Nanobody design against bacterial holo-[acyl-carrier-protein] synthase

Target synthase sequence: MIIGIGVDIVNVSRLKASVERFGDRFLKRVFTARELQDCLGNANQFEKLAARFAAKEAVVKAIGIGLRNGITWQDVEVRNDGMGKPEIHSYGKCKQMLHVLSVSRMHVSLSHDTDTAIAMIVLEKKTY

Starting nanobody (VHH) sequence: EVQLVESGGGLVQAGGSLRLSCVASGITLPRGSIAWYRQPPGNERDWVATIMFSTTVYADSVKGRFTVSRDNAKNTLYLQMNSLEPEDTATYYCWDGKYNIWGQGTLVTVSS

Predicted starting complex, target first:
Amino acid sequence: MIIGIGVDIVNVSRLKASVERFGDRFLKRVFTARELQDCLGNANQFEKLAARFAAKEAVVKAIGIGLRNGITWQDVEVRNDGMGKPEIHSYGKCKQMLHVLSVSRMHVSLSHDTDTAIAMIVLEKKTY
Amino acid sequence: EVQLVESGGGLVQAGGSLRLSCVASGITLPRGSIAWYRQPPGNERDWVATIMFSTTVYADSVKGRFTVSRDNAKNTLYLQMNSLEPEDTATYYCWDGKYNIWGQGTLVTVSS
């Protein structure tokens, strides 16, 4: 049973500007060490970072409580499996909220084109 | 004119160390992203390491042996290469992520 859907769109140029303005403080507050390892060193690095930022926001929207309510960007980590498919790992307050909502699965899809990145999240609760 | 110039390459024995430099001219090195790449003979260009501000990331093949750093006062990017192996033989390039420009490269040869 689907119990939440979230989508977020991020302007890549605006994310790049935030990184340039705030430097390491922005990078380390928003992205995990694993996400930085996966994204940096590519011509598309800002598109990849923007998609992960969108995913973090999309999770909060899918939970549907209006505010982040203690959920940090570090609480949501985008990883790729061995085939390059994105998946979400949750921590801290985000993990607690997902447990309260009885979420059994979280699906993510990422895309980017030109100056736009998008993430979509679907939360499922198992039904018997 | 904006240029990146690599230096410090040469012939070194396996197990040895080299320090590469990349000096920018015509611009101040970006705070954003600057990286080292390498092209082994007859192969495609591979990513080696990136520094964005003070955050560093490395390819698995060099992690623990190579260190990237930046000296903004000297407008210079460095790559310290330790425990060199013959597989590290390549032309090393720096790449400026803000302007999307490449240096001309410096050759590193690691003899067994």
């Amino acid at each position: 049973m689907i119990i939440g859907i979230g989508v977020d769109i991020v302007n890549v140029s605006r994310l790049k500007a935030s990184v340039e303005r705030f430097g390491d403080r922005f990078l380390k507050r928003v992205f995990t060490a694993r996400e930085l390892q996966d994204c940096l060193g590519n011509a598309n690095q800002f598109e990849k970072l923007a998609a992960r930022f969108a995913a973090k926001e999309a999770v909060v929207k899918a939970i549907g409580i209006g505010l982040r309510n203690g959920i940090t960007w570090q609480d949501v980590e985008v990883r790729n499996d061995g085939m390059g498919k994105p998946e979400i790992h949750s921590y801290g307050k985000c993990k607690q909220m997902l447990h309260v909502l009885s979420v059994s699965r979280m699906h993510v899809s990422l895309s980017h084109d030109t100056d736009t990145a998008i993430a979509m999240i679907v939360l499922e609760k198992k039904t018997y | 004119e904006v240029q990146l110039v690599e230096s410090g390459g040469g012939l070194v024995q396996a197990g040895g160390s080299l320090r590469l430099s990349c000096v920018a001219s015509g611009i101040t090195l970006p705070r954003g992203s600057i990286a080292w790449y390498r092209q082994p003979p007859g192969n495609e260009r591979d990513w080696v390491a990136t520094i964005m501000f003070s955050t560093t990331v490395y390819a698995d093949s060099v992690k623990g042996r190579f260190t990237v750093s930046r000296d903004n006062a000297k407008n210079t990017l460095y790559l310290q290469m330790n425990s060199l192996e013959p597989e590290d033989t390549a032309t090393y390039y720096c790449w400026d992520g803000k302007y999307n420009i490449w240096g001309q490269g410096t050759l590193v040869t690691v003899s067994s």

The site is a mostly helical stretch of the target from Lys16 to Glu47, including a loop at Asn42 to Asn44. The starting nanobody meets it mainly through CDR2. Numbering is sequential along each chain, with no antibody scheme, and all substitutions are in the binder. Every structure and binding effect here is computed, not measured.

1. Arginine in place of Val57, with leucine in place of Trp95, sharply compromises predicted affinity relative to the starting design, our first baseline. Val57 rests against target Leu36, Gln37 and Leu40, and Trp95 against target Ala43. The variant has no reliable pose, perhaps because a long, charged side chain suits those leucines poorly, though losing the tryptophan ring may also matter.

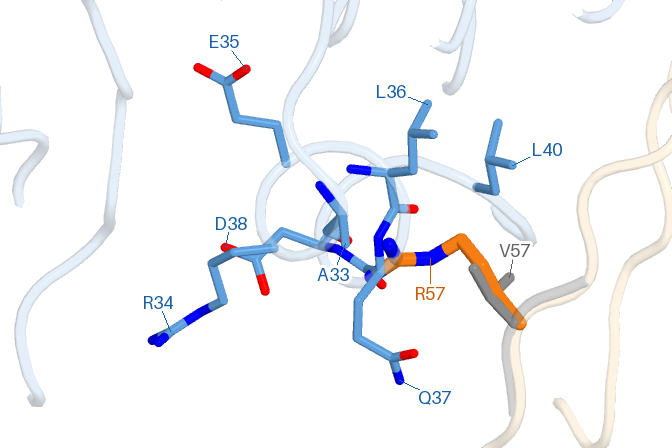
Arginine in place of Val57, overlaid on the baseline pose near target Leu36, Gln37 and Leu40, with the old side chain gray, the new orange and target residues blue. These views use one predicted model apiece and draw its polar contacts as dashes; the description keeps to bonds found in a majority of the models.

2. With asparagine in place of Thr50 and leucine in place of Val57, the binder is predicted to associate far less readily than the baseline. Thr50 lies against target Gly41 and hydrogen-bonds to its backbone. No convincing complex emerges, and either larger side chain could be crowding this close approach.

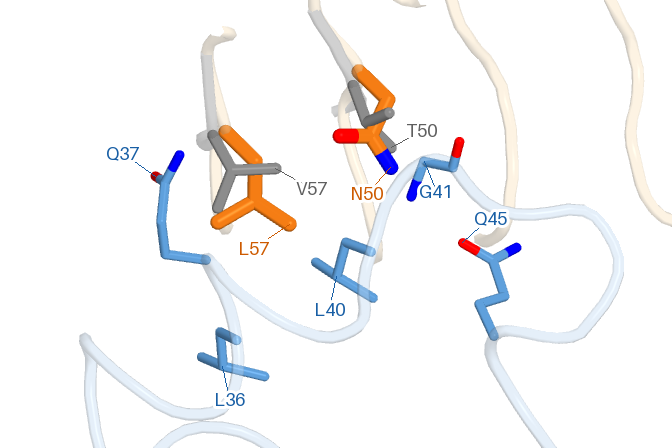
Asparagine 50 and leucine 57, overlaid on the baseline pose near target Gln37, Leu40 and Gly41.

3. Owing to glutamine in place of Val57, the modelled complex weakens greatly. This substitution alone leaves the pose uncertain, suggesting that target Leu36 and Leu40 prefer a compact hydrophobic neighbor to a longer, polar amide.

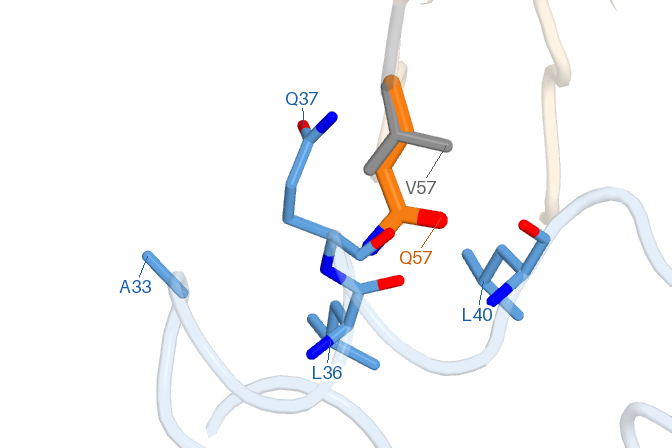
Glutamine in place of Val57, overlaid on the baseline pose beside target Leu36, Gln37 and Leu40.

4. Threonine in place of Met52, with glutamine in place of Tyr58, severely reduces predicted affinity. Met52 reaches a hydrophobic cluster of target Leu27, Leu40 and Phe46, while Tyr58 bonds through its backbone to target Gln37. Threonine may be too short for the cluster, but the variant cannot be placed reliably and neither substitution is tested alone.

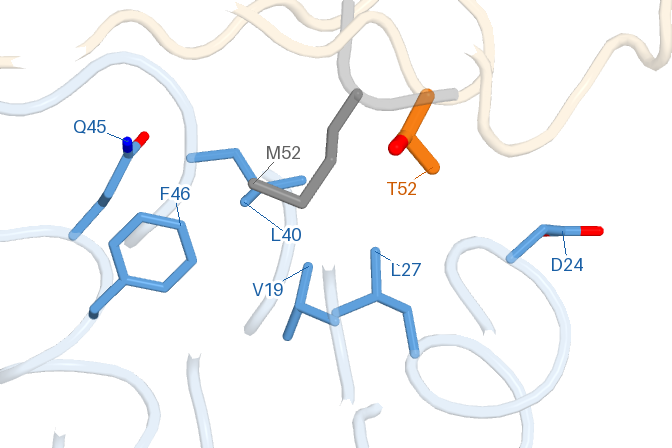
Threonine in place of Met52, with target Leu27, Leu40 and Phe46.

5. With aspartate in place of Ser33 and tyrosine in place of Ser54, association is expected to be much poorer. Ser33 hydrogen-bonds to target Gln45, and Ser54 holds target Asp24 through both backbone and hydroxyl. The new pose is unresolved; added charge or bulk plausibly disrupts these short polar links.

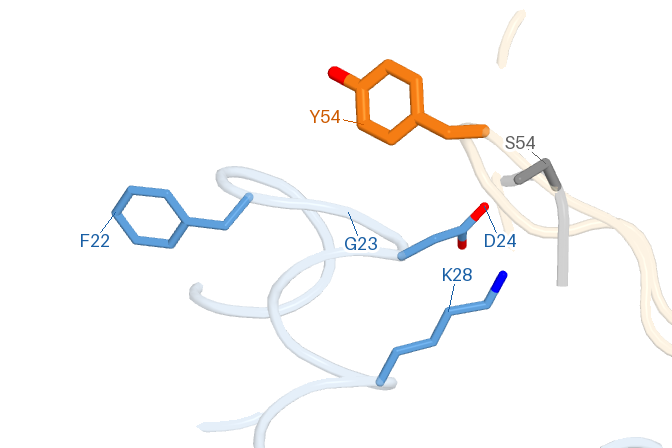
Tyrosine in place of Ser54, with target Asp24 and Lys28.

6. Given tryptophan in place of Met52 and tyrosine in place of Val57, the computed complex becomes far weaker. Both original side chains touch target Leu40, so two aromatic replacements may overfill the space around it. There is no dependable pose to confirm that.

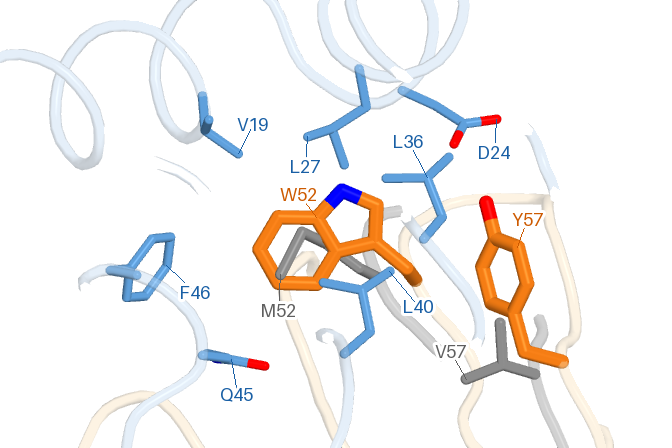
Tryptophan 52 and tyrosine 57, with target Leu27, Leu36, Leu40 and Phe46.

7. Glutamine in place of Phe53 heavily compromises predicted affinity. The phenyl ring covers target Val19, Glu20, Gly23, Asp24 and Leu27, and without it the binder finds no clear placement. A flexible amide probably cannot replace that broad nonpolar face.

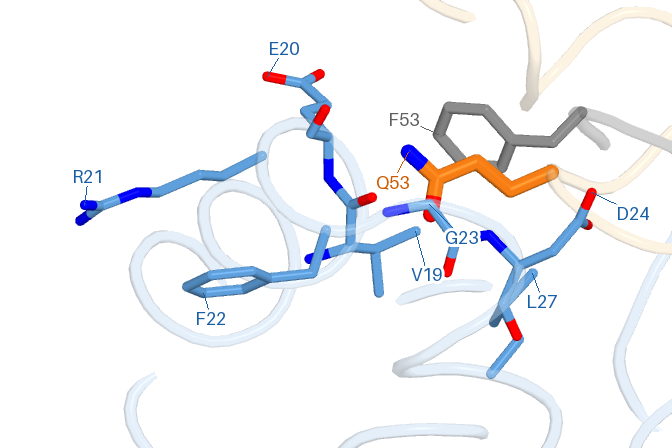
Glutamine in place of Phe53, overlaid on the baseline pose near target Val19, Glu20 and Gly23.

8. With glutamine in place of Lys98, the binder is predicted to associate about as readily as the baseline, which is kept. Neither side chain touches the target consistently, suggesting that this CDR3 lysine contributes little. Elsewhere, binder Trp47 moves from target Gly41 to Gln37, binder Thr55 and Asp60 gain contacts with target Lys28 and Gln37 respectively, and binder Phe53 leaves target Asp24.

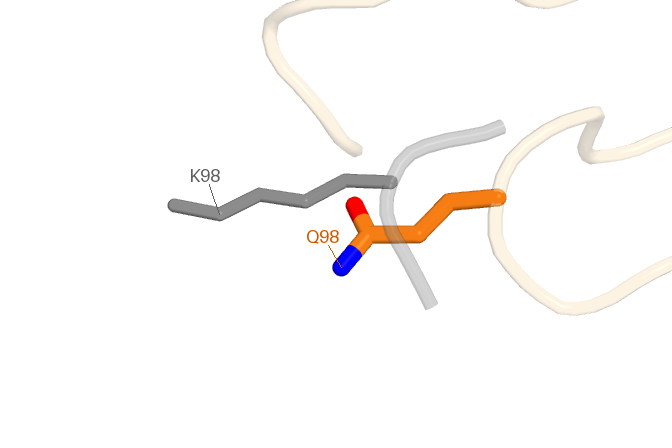
Glutamine in place of Lys98, with no target residue near enough to draw.

9. Owing to arginine in place of Lys98 and lysine in place of Asn100, the modelled complex strengthens. Neither original residue has a lasting contact. Now Arg98 forms a salt bridge with target Glu20 and leans on target Phe46, while Lys100 pairs with target Glu47. The charge pairs probably explain the gain, though their shares are unknown. Binder Thr50 also gains a bond to the target's Leu40 backbone but stops packing against Gly41, and the binder loses its Tyr37 bond to target Gly41 and its Phe53 contact with target Asp24. Both substitutions enter the baseline.

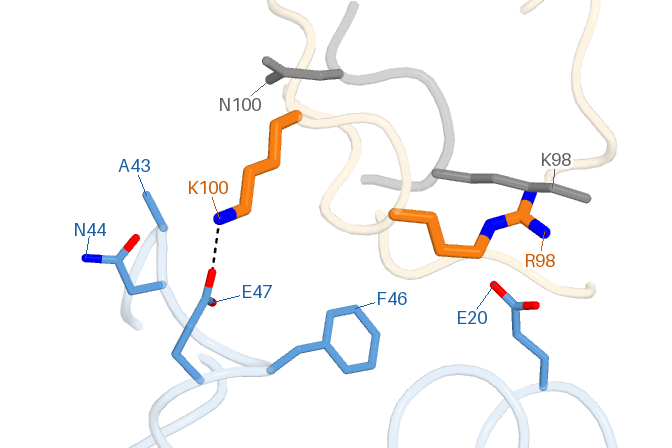
Arginine 98 and lysine 100, with target Glu20, Phe46 and Glu47.

10. Leucine in place of Phe53, with arginine in place of Tyr58, cuts predicted affinity steeply. In the baseline, Phe53 lies over target Val19, Glu20 and Gly23, and the Tyr58 backbone bonds to target Gln37. The variant has no trustworthy pose. Leucine is hydrophobic but lacks a flat ring, which may matter, although the arginine could also be responsible.

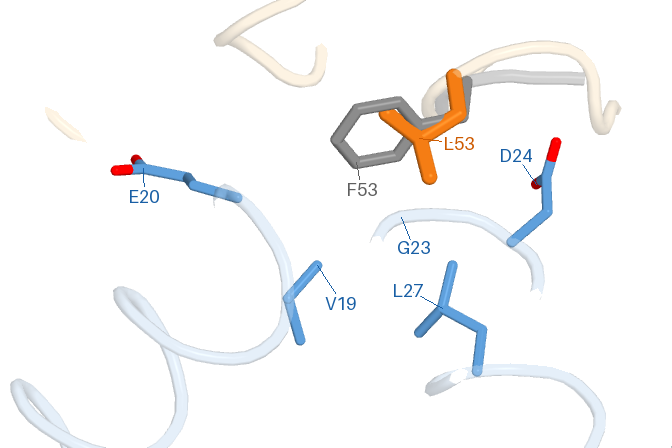
Leucine in place of Phe53, overlaid on the baseline pose near target Val19, Glu20 and Gly23.

11. With glutamate in place of Ser54 and histidine in place of Trp95, the binder is expected to associate far less readily. Its placement becomes uncertain. Glutamate may repel target Asp24, the serine's hydrogen-bond partner, and histidine offers less surface than tryptophan to target Ala43 and Gln45.

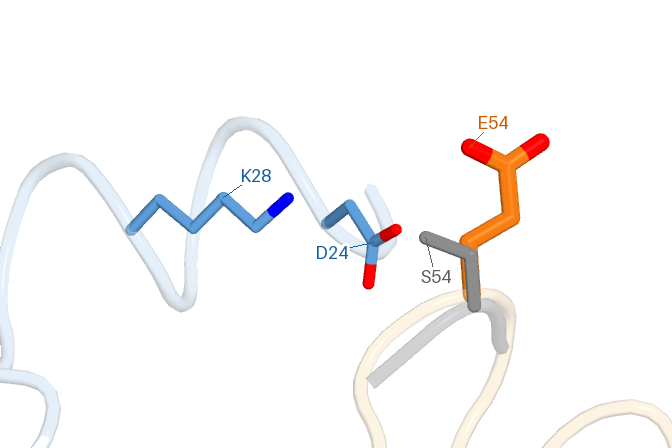
Glutamate in place of Ser54, with target Asp24 and Lys28.

12. Given phenylalanine in place of Met52 and asparagine in place of Gly97, the computed complex weakens drastically. No clear pose results. A rigid ring may fit target Leu27, Leu40 and Phe46 less well than methionine does, or asparagine may crowd target Gln45 and Phe46, which Gly97 only grazes.

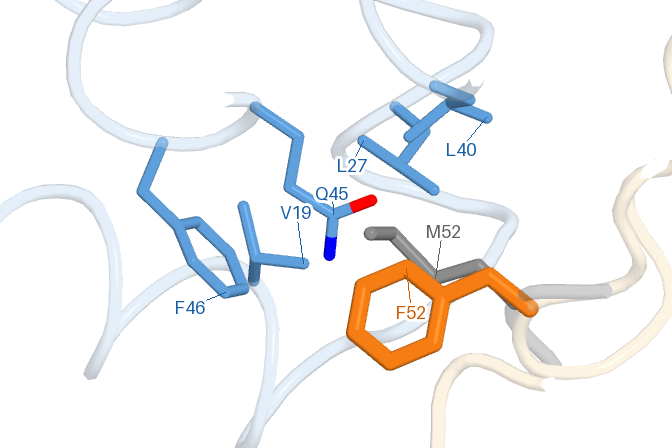
Phenylalanine in place of Met52, with target Leu27, Leu40 and Phe46.

13. Alanine in place of Val57 greatly lowers predicted affinity. Alanine still touches target Gln37 and Leu40, and binder Thr55 even gains target Leu36, so the contacts alone do not explain the loss. Valine's extra methyl groups may fill the space more completely.

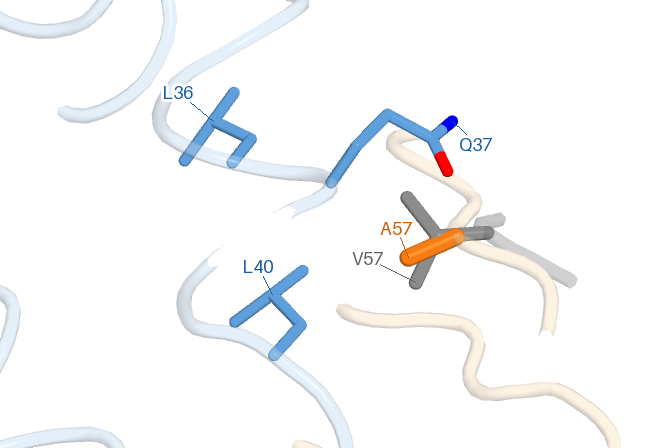
Alanine in place of Val57, with target Leu36, Gln37 and Leu40.

14. With tyrosine in place of Phe53 and glycine in place of Tyr58, predicted association falls far below the baseline. The pose is again doubtful. The added hydroxyl may be awkward against target Val19, Glu20 and Gly23, or glycine may loosen the backbone that bonds to target Gln37.

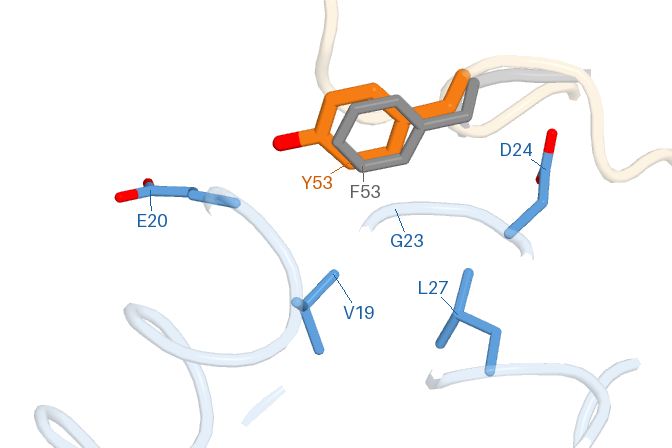
Tyrosine in place of Phe53, with target Val19, Glu20 and Gly23.

15. Owing to asparagine in place of Ile34 and leucine in place of Met52, the modelled complex strengthens. Leu52 keeps target Leu27 and Leu40 and trades Phe46 for Val19, so its branched tip may fit the cluster better. Binder position 34 has no persistent target contact before or after, but an indirect contribution remains possible. Both substitutions are carried forward.

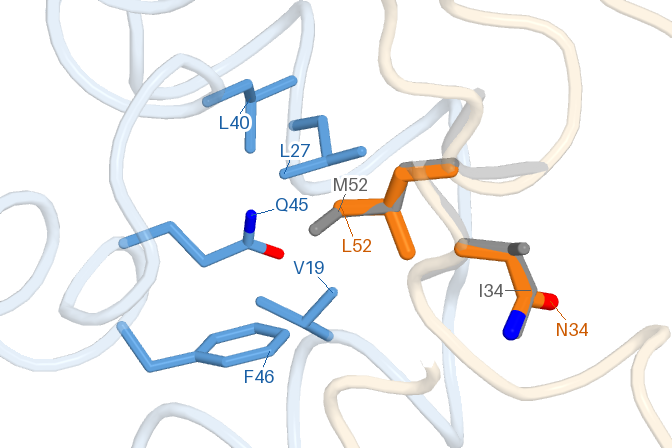
Asparagine 34 and leucine 52, with target Val19, Leu27 and Leu40.

16. Serine in place of Thr55, with arginine in place of Tyr58, badly compromises predicted affinity. Thr55 hydrogen-bonds to target Asp24, and the Tyr58 backbone to target Gln37. Both bonds could in principle survive, so they do not explain why no reliable pose appears. The lost methyl group, lost ring or added charge could each contribute.

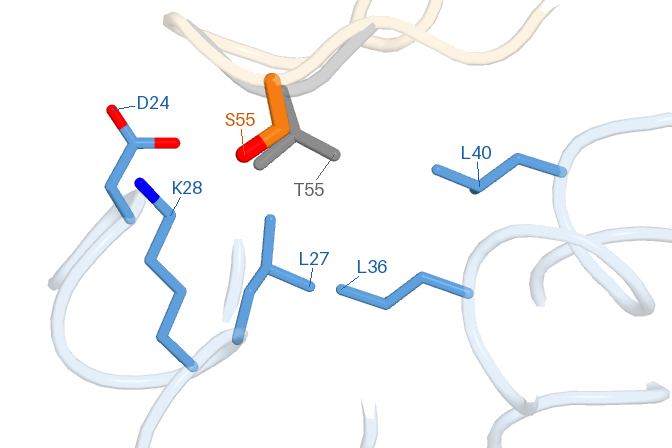
Serine in place of Thr55, overlaid on the baseline pose near target Asp24, Leu27 and Lys28.

17. With leucine in place of Asn34 and isoleucine in place of Leu52, the binder is predicted to associate less readily than the baseline. Ile52 retains target Leu27 and Leu40 but misses Val19, hinting that the branch point matters. Binder position 34 still makes no regular contact, though its effect cannot be separated.

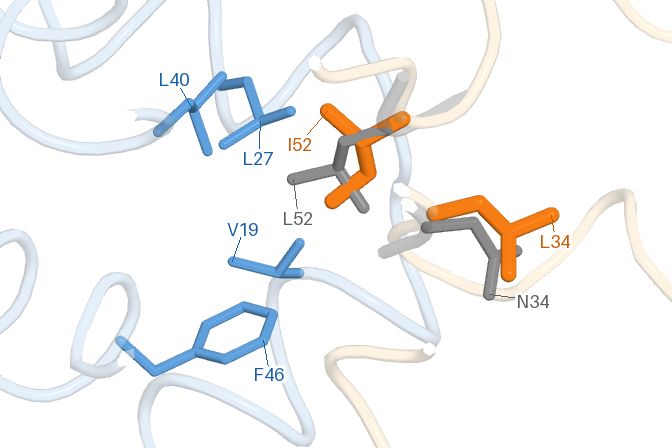
Leucine 34 and isoleucine 52, with target Val19, Leu27 and Leu40.

18. Given alanine in place of Leu52 and leucine in place of Phe53, the computed complex weakens severely. The original pair covers target Val19, Glu20, Gly23, Leu27 and Leu40. Shrinking both probably removes too much hydrophobic contact, and the binder has no well-defined placement.

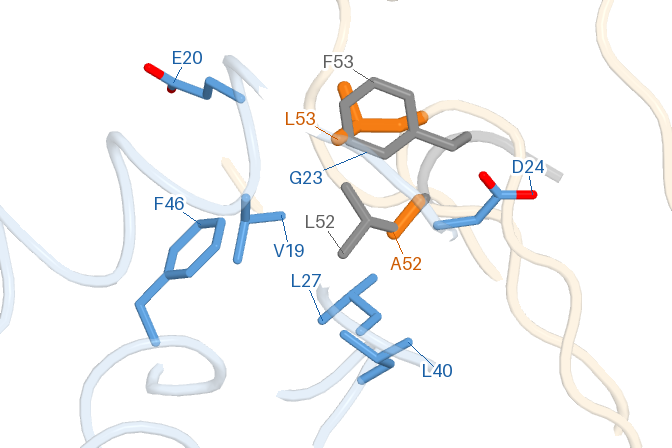
Alanine 52 and leucine 53, with target Val19, Gly23, Leu27 and Leu40.

19. Isoleucine in place of Thr55 boosts predicted affinity. Threonine's hydrogen bond to target Asp24 gives way to packing against target Leu27, Lys28 and Leu36. Burying more nonpolar surface apparently outweighs the lost bond, perhaps because binder Ser54 still satisfies the aspartate. The substitution is kept.

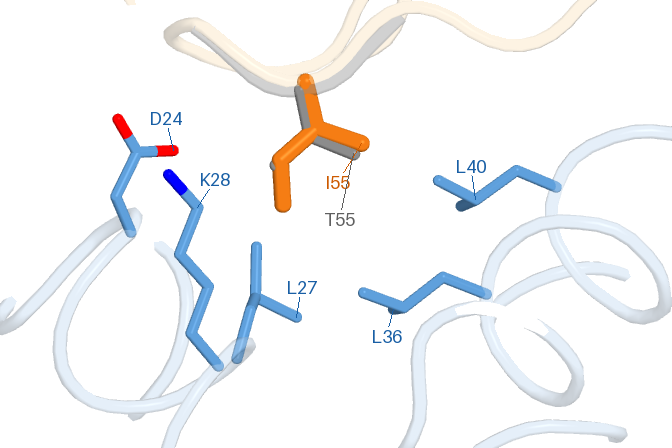
Isoleucine in place of Thr55, with target Asp24, Leu27, Lys28 and Leu36.

The best design overall is design 19: EVQLVESGGGLVQAGGSLRLSCVASGITLPRGSNAWYRQPPGNERDWVATILFSITVYADSVKGRFTVSRDNAKNTLYLQMNSLEPEDTATYYCWDGRYKIWGQGTLVTVSS

It carries Asn34, Leu52, Ile55, Arg98 and Lys100. It is predicted to bind far better than the start, with moderate confidence in the modelled interface.

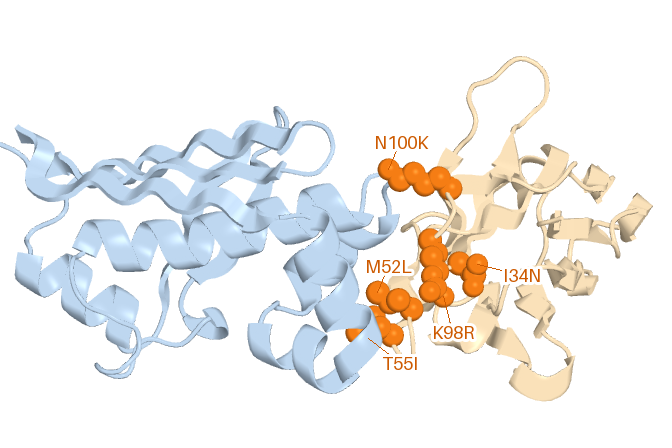
The final complex, with the target pale blue, the binder pale orange and the substituted side chains as orange spheres.

For this target, the predictions favor a closely fitted hydrophobic CDR2: Leu52 against target Val19, Leu27 and Leu40; Phe53 over target Val19, Glu20 and Gly23; Ile55 against target Leu27, Lys28 and Leu36; and Val57 beside target Gln37 and Leu40. Single substitutions support the choices at 53, 55 and 57, whereas the evidence at 52 comes from pairs.

Around that core, the favored designs keep small hydrogen-bonding residues at binder positions 33, 50 and 54, along with Tyr58 and Trp95, and present Arg98 and Lys100 to target Glu20 and Glu47. The predictions argue against glutamine at 53 and against either shrinking Val57 or making it long and polar. More tentatively, since these come only in pairs, they disfavor small or aromatic residues at 52, bulky or acidic ones at 54, and replacing Tyr58.